Engineer: The target is the minor tail protein: MAGAADAFKIAAVEAIGALGGLISLHSGDPGTTGANEISGGSYSRLTTTWGSGAIVSGGPNNGKARIVGSTLQFNVPGGTSISYYSVRASNGTFLYARPLTPGVTLNADGVVDVTPEHVYDLETS

The starting nanobody, numbered sequentially along its chain, is: QWQLVESGGGLVQAGGSLRLSCTASGRLSDVNAVGWYRQTAGNEREWVAYILSNGNTRYADSVKGRFTISRDNAKNTVYLQMNSLKPEDTAVYYCAASRAAIIYRGNEATYDSWGQGTPVTVSS

Folding the sequences together gives this model.
Amino acid sequence: MAGAADAFKIAAVEAIGALGGLISLHSGDPGTTGANEISGGSYSRLTTTWGSGAIVSGGPNNGKARIVGSTLQFNVPGGTSISYYSVRASNGTFLYARPLTPGVTLNADGVVDVTPEHVYDLETS
Amino acid sequence: QWQLVESGGGLVQAGGSLRLSCTASGRLSDVNAVGWYRQTAGNEREWVAYILSNGNTRYADSVKGRFTISRDNAKNTVYLQMNSLKPEDTAVYYCAASRAAIIYRGNEATYDSWGQGTPVTVSS
Repeated sequence: MAGAADAFKIAAVEAIGALGGLISLHSGDPGTTGANEISGGSYSRLTTTWGSGAIVSGGPNNGKARIVGSTLQFNVPGGTSISYYSVRASNGTFLYARPLTPGVTLNADGVVDVTPEHVYDLETS
Repeated sequence: QWQLVESGGGLVQAGGSLRLSCTASGRLSDVNAVGWYRQTAGNEREWVAYILSNGNTRYADSVKGRFTISRDNAKNTVYLQMNSLKPEDTAVYYCAASRAAIIYRGNEATYDSWGQGTPVTVSS
């Protein structure tokens, strides 16, 4: 079956990671501009460090390339719902968003742990 | 589909220690968190602790300083070391795993795989 070599898929997902790693959290769909970012309390955007790309073994993403960012600890005010995160360039420019499935809702001020990731395969988007 | 199997439960005297193990059938390195919950008869499950893929840990206030969660990726196993046990720690202990990108303490909705539970009895 025709497809993409592992090295190509790894390079592609690493190139996506290299675009930026500044993470923001959102209470709704950020669209293409970064709408619906949460605010308040001690919340601030945090920068992830992307690891090396690797091929996934097993599960629904078997054979796809994946890159994982370092886990970030966000301070989030109570009463906040989080359903997306966005990835931004270091200067804050919105690049893209990812849904959180499931998301979370905080009843009180707290800390959430977010582990950003990308999964890539040539034949899907 | 992930499977999780707990072991190490049993009967122990107050002040004693137990080490629970949670062994995964799948790739433990592919989940973002493994957590422990406990449940007494007639009550809702109570969050105990979780460990993230990067090794960071969080604990419920009721167990801080007494319980330690750790992981061994080579053995696909997460451990819960329970020290200074009290009768109120008596419960069935469950491990759970999450592939969710966001983890918020005792939010059970973010955990998508659960073990069968291992009973722990702490006698006075």

Analyst: All structures and binding changes here are computed predictions for each variant, not measurements.

Engineer: The first mutant has R99V, I103R, Y104V and T110L in the binder's CDR3. R99 grazes target P60, I103 pairs backbones with target D113, Y104 lies against target V104, L106 and V112, and T110 skims target P102 and V104. Would you expect a looser hold?

Analyst: Yes, the predicted hold is far looser, so the starting design remains the current lead. No reliable pose emerges, leaving no contacts to explain the loss.

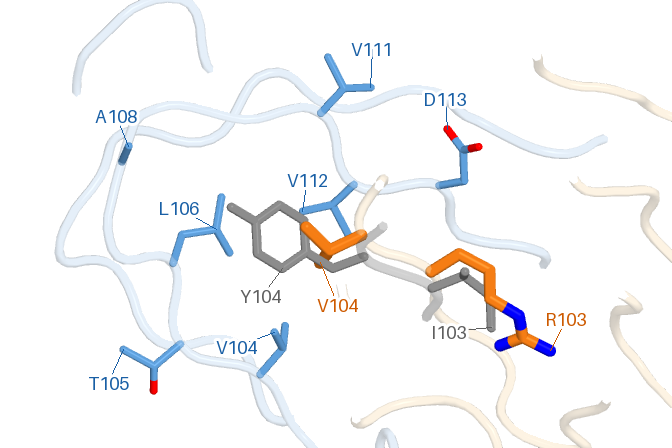
Binder Y104V and I103R are shown near target V104, L106 and D113, with old side chains gray, new ones orange and target residues blue. Dashes in these pictures mark polar contacts in a single prediction; the text follows the consensus of the predictions, so the two can differ.

Engineer: Next, A101L, I103L and Y104Q accompany T110L. Binder A101 has a backbone hydrogen bond with target T115. Summarise the binding consequence.

Analyst: Predicted binding is enhanced, and this becomes the current lead. Both backbone pairings survive. L101 reaches target E117 and L110 rests on target P102 and V104, while Q104 keeps only target V112. The added leucine packing may outweigh the lost aromatic contacts, but no substitution can be credited alone.

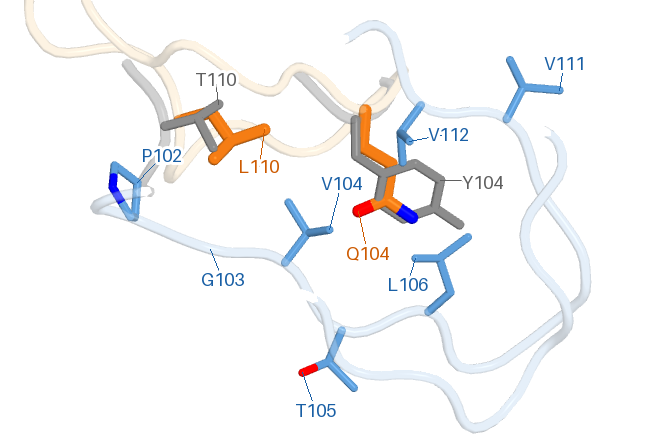
Binder Y104Q and T110L appear with target P102, V104 and V112.

Engineer: Binder R27 hydrogen-bonds to target S57's backbone and Y50 to target D113, while L52 leans on target T71 and S53 brushes target V68. Does a mutant with R27K, Y50F, L52N and S53G bind less well than the current lead?

Analyst: Yes, less well in the prediction. K27 and F50 still touch their partners but lose the hydrogen bonds, phenylalanine having no hydroxyl. G53 makes no lasting contact. N52 gains a hydrogen bond to target T71, apparently too little to compensate.

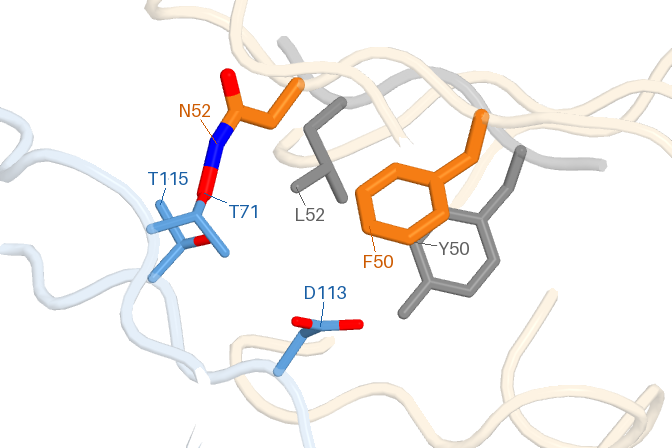
Binder L52N and Y50F appear with target T71, D113 and T115.

Engineer: Binder I102 nestles among target I82, L100, V104, V112 and V114. Would you expect I102Y alone to loosen the hold?

Analyst: Yes, the modelled hold is much looser, and the binder cannot be placed with confidence. Tyrosine is probably too bulky and polar for this aliphatic pocket.

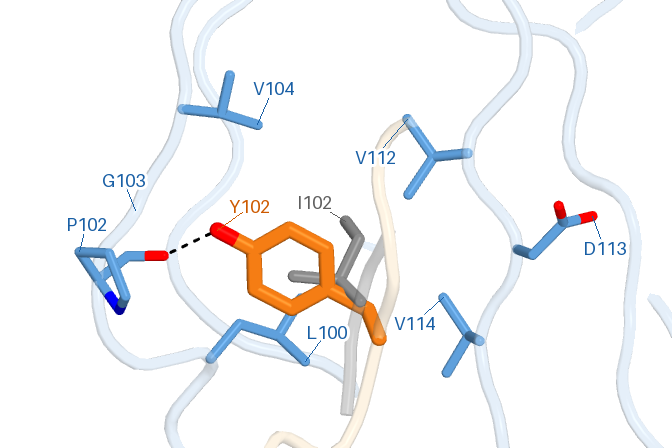
Binder I102Y is shown with target L100, V104, V112 and V114.

Engineer: Now take L52Y, R58S, L101V and I102L. Binder L52 touches target T71, R58 forms a salt bridge with target D113, L101 meets target T115 and E117, and I102 fills the pocket. What happens to binding?

Analyst: Predicted binding is reduced. L102 keeps the pocket contacts, V101 adds target L100, Y52 adds target T115, and S58 trades the salt bridge for a hydrogen bond to target Q73. Elsewhere, binder S53 bonds to target R66, N54 meets target V68, and R105 takes up a salt bridge with target D113. Given these gains, the contacts do not readily explain the decline.

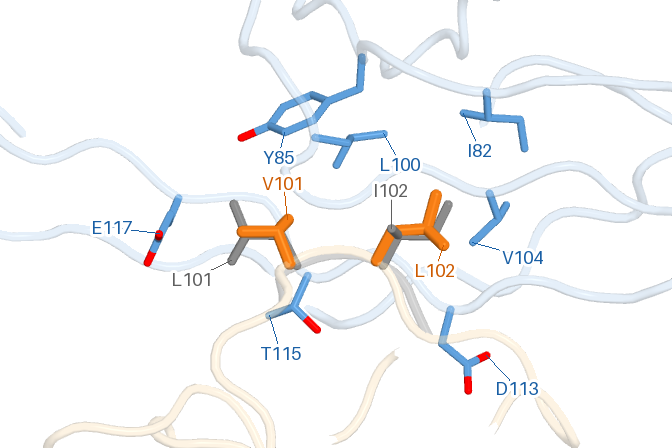
Binder I102L and L101V appear with target I82, L100, V104 and E117.

Engineer: Binder D30 grazes target S57, N32 has no stable partner, Q104 touches target V112, and L110 covers target P102 and V104. Is binding poorer with D30E, N32Q, Q104Y and L110D?

Analyst: Yes, it is predicted to be poorer. E30 stays marginal, Q32 reaches target T115, and Y104 regains target V104 and L106. However, D110 hardly engages the patch that leucine covered. Placing a carboxylate beside that nonpolar surface may cost more than the other substitutions return.

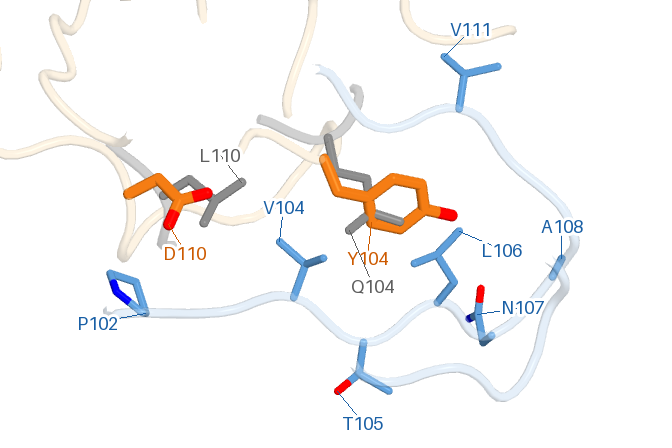
Binder Q104Y and L110D appear with target P102, V104 and L106.

Engineer: Binder L101 and L103 pair with the backbones of target T115 and D113. Should L101I with L103D loosen the hold?

Analyst: Yes, a large loss is predicted, with no dependable pose. Aspartate could be repelled by target D113, and it generally suits strand pairing poorly, though L101I may also contribute.

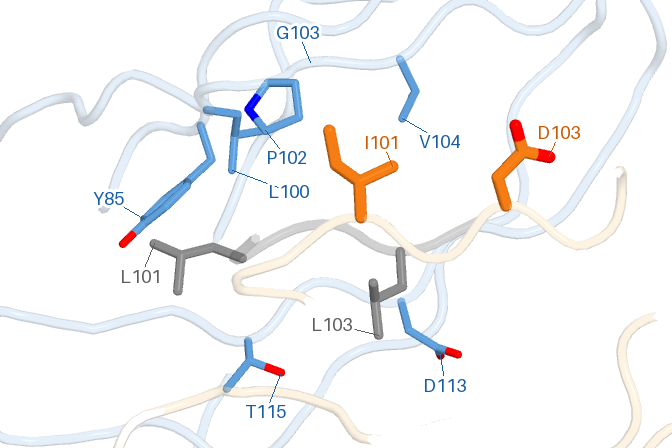
Binder L101I and L103D are laid onto the earlier design's pose near target L100, D113 and T115.

Engineer: Consider D30E, S53T, R58Q and L103F. Binder D30 and S53 skim target S57 and V68, while R58 and L103 both engage target D113. Sum up the effect on binding.

Analyst: Computed binding is reduced. E30 settles against target G58 and G59, T53 finds no steady partner, and F103 preserves the backbone bond. Q58 only brushes target Q73 and D113, so the missing salt bridge is a plausible cause.

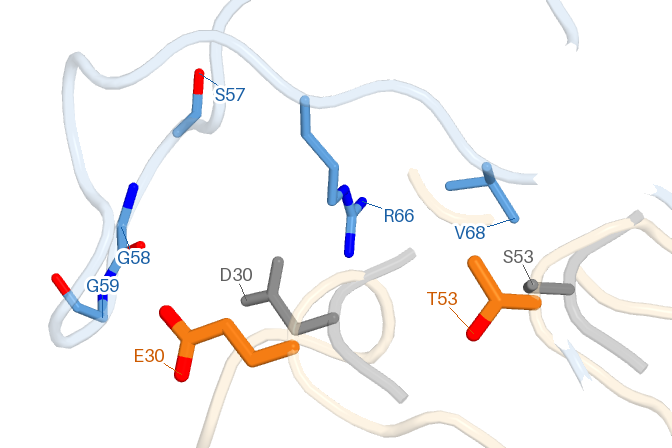
Binder D30E and S53T appear with target S57, G58, G59 and V68.

Engineer: Binder L101's side chain rests on target E117, and Q104 on target V112. Does the L101A and Q104F mutant bind less well?

Analyst: Yes, it is expected to bind less well. F104 spreads over target L106, G110, V111 and V112, while A101 keeps its backbone bond but loses target E117. This suggests that aromatic packing at binder 104 cannot replace leucine at 101, although the effects are not separated.

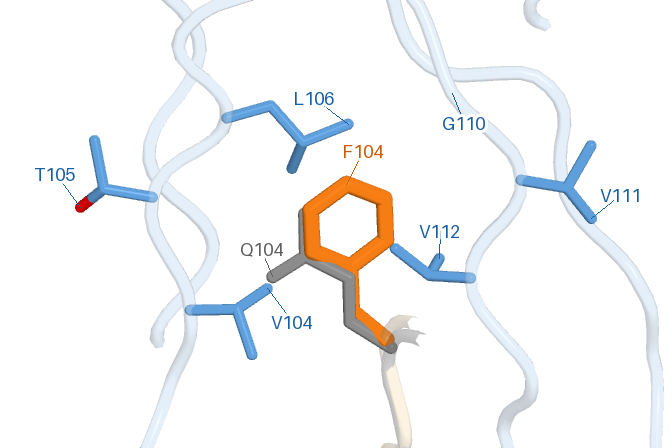
Binder Q104F is shown with target L106, G110, V111 and V112.

Engineer: R58K and L101H replace the binder's salt bridge partner for target D113 and its leucine against target E117. Would you expect the grip to slacken?

Analyst: Yes, the predicted grip is far weaker. H101 keeps the existing contacts and adds a hydrogen bond to target E117, but K58 merely grazes target Q73. Positive charge alone seems insufficient to preserve the salt bridge, and histidine may carry its own cost.

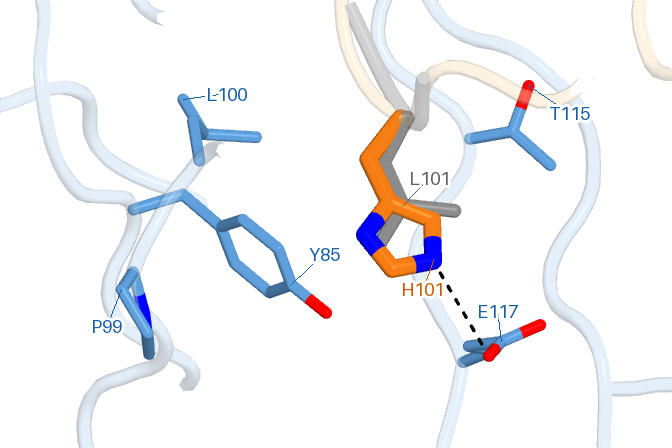
Binder L101H is shown with target L100, T115 and E117.

Engineer: Binder N56, in CDR2, lightly touches target T71. What is the consequence of N56D?

Analyst: Predicted binding is essentially unaltered, so the substitution is not kept. D56 hydrogen-bonds to target T71's backbone, perhaps only repaying the cost of stripping water from the carboxylate.

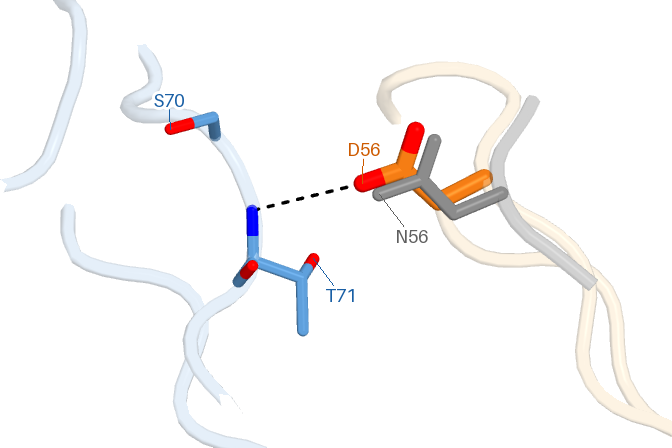
Binder N56D is shown beside target S70 and T71.

Engineer: Binder N54 hydrogen-bonds to target T71, N56 brushes it, L101 lies against target E117, and I102 occupies the pocket. Do N54T, N56T, L101Y and I102S weaken binding?

Analyst: Yes, greatly, according to the prediction. T54, T56 and Y101 reproduce the old contacts, but S102 retains only target L100 and V114. A small polar serine probably leaves the hydrophobic pocket underfilled.

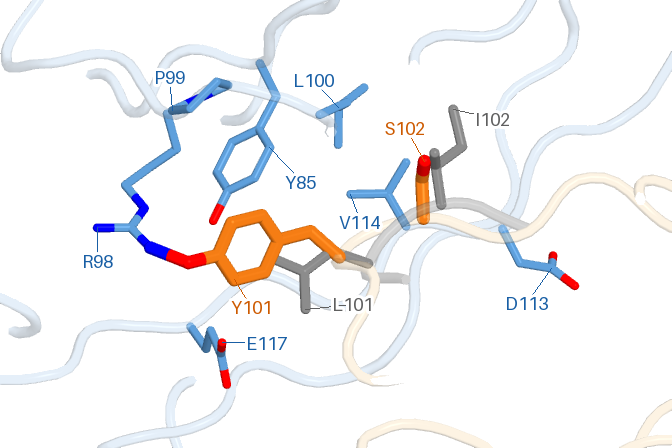
Binder L101Y and I102S appear with target L100, V114 and E117.

Engineer: Binder L52 and N54 both contact target T71. Would L52D with N54Y loosen the hold?

Analyst: Yes, the modelled hold loosens. D52 hydrogen-bonds to target T71. Y54 leaves that residue, bonds to the backbones of target G51 and V68, and also lies along target G69 and S70. Binder N32 gains a bond to target R66. The contacts offer no clear reason for the loss.

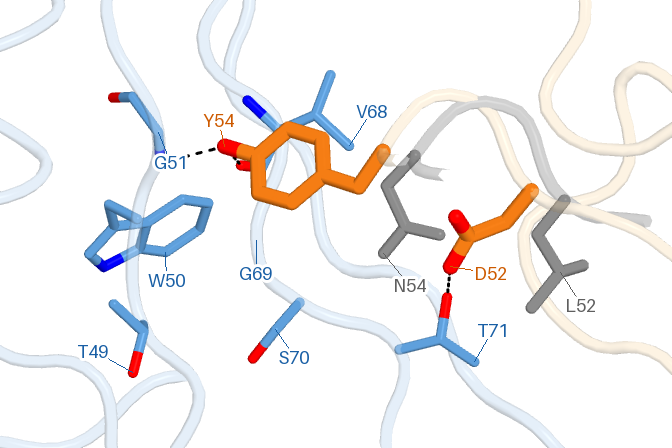
Binder N54Y and L52D appear with target G51, V68, S70 and T71.

Engineer: Binder V31 has no persistent target contact, and S53 just reaches target V68. Summarise the effect of V31I with S53I.

Analyst: Predicted binding is enhanced, and both substitutions join the current lead. I31 still lacks a steady partner, and I53 only skims target R66, V68 and T115. Such light contacts explain little, though the larger side chains might help settle the loops.

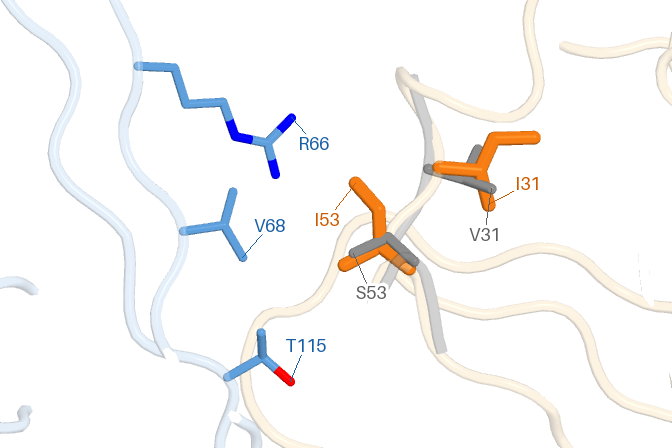
Binder S53I and V31I appear with target R66, V68 and T115.

Engineer: Binder L52 still leans on target T71. Does the single L52Y mutant bind less well than the current lead?

Analyst: No, about as well in the prediction, and leucine stays. Y52 keeps target T71 and both touches and hydrogen-bonds to target D113. Binder S29 and N56 gain bonds to the backbones of target S57 and T71, and N32 meets target T115. However, binder Y50 loses its contacts with target D113, and R58 its packing there, so the changes may cancel.

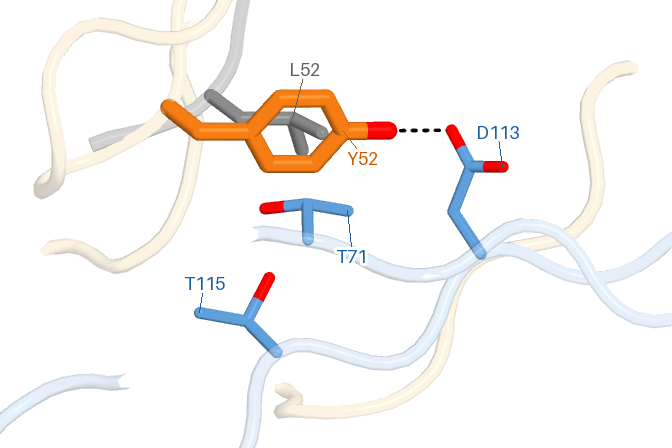
Binder L52Y is shown with target T71, D113 and T115.

Engineer: Binder N54 has its hydrogen bond to target T71. Would you expect N54D to loosen the hold?

Analyst: No, it is predicted to tighten it, and this mutant becomes the current lead. D54 fits against target S70 and T71 and hydrogen-bonds to both the backbone and side chain of the threonine. A carboxylate can accept bonds from an amide NH and a hydroxyl together, which likely suits this loop.

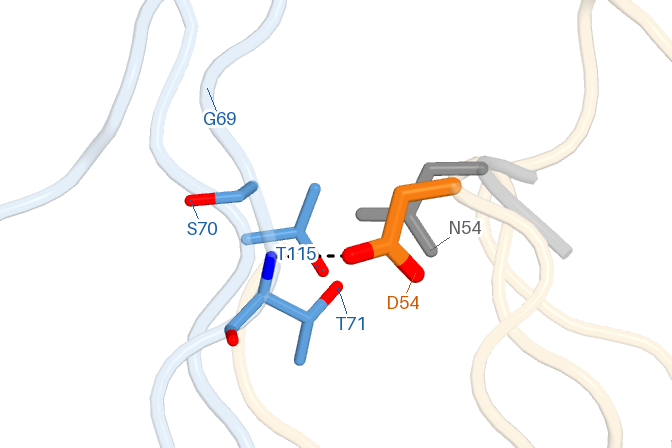
Binder N54D is shown with target G69, S70 and T71.

Engineer: D54I and L103F alter that binder contact with target S70 and T71 and the residue paired with target D113. How does binding respond?

Analyst: Computed binding is reduced. F103 keeps the backbone bond, but I54 cannot hydrogen-bond through its side chain and rests on target V68 instead. Binder N56 picks up a bond to target T71, while R58 and R105 lose theirs to target Q73. The lost polar contacts are a likely cause, though phenylalanine may contribute.

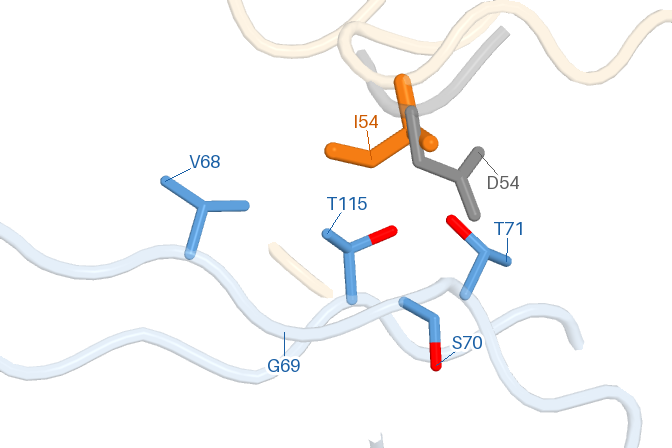
Binder D54I is shown with target V68, S70 and T71.

Engineer: Which design is best overall?

Analyst: It carries V31I, S53I, N54D, A101L, I103L, Y104Q and T110L, and is predicted to bind far better than the start, with a confidently modelled interface. Its sequence is: QWQLVESGGGLVQAGGSLRLSCTASGRLSDINAVGWYRQTAGNEREWVAYILIDGNTRYADSVKGRFTISRDNAKNTVYLQMNSLKPEDTAVYYCAASRALILQRGNEALYDSWGQGTPVTVSS

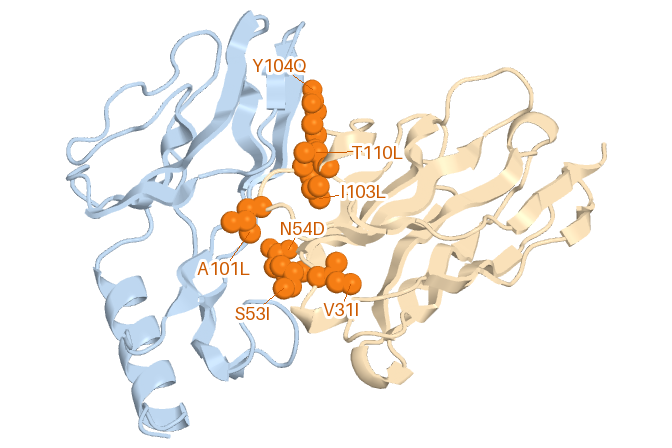
The whole final complex shows the target in pale blue and the binder in pale orange, with side chains that differ from the start as orange spheres.

Engineer: What does this target want from a binder?

Analyst: The predictions favor a CDR3 whose positions 101 and 103 pair backbones with target T115 and D113, with isoleucine between them filling the pocket of target I82, L100, V104, V112 and V114. They favor leucine at binder 101, 103 and 110, the last covering target P102 and V104, although those substitutions arrive together. Binder 104 need not be aromatic.

In CDR2, they favor aspartate at 54 for target T71, the only gain traced to a single substitution, along with arginine at 58 and tyrosine at 50 for target D113. Isoleucines at binder 31 and 53 help as a pair, and R27 supplies a hydrogen bond to target S57.

They disfavor tyrosine at binder 102. With less certainty, because other substitutions come along, they also disfavor serine at 102, charged residues or phenylalanine at 103, aspartate at 110, isoleucine or tyrosine at 54, and replacing R58. Extra contacts alone often fail to improve predicted binding.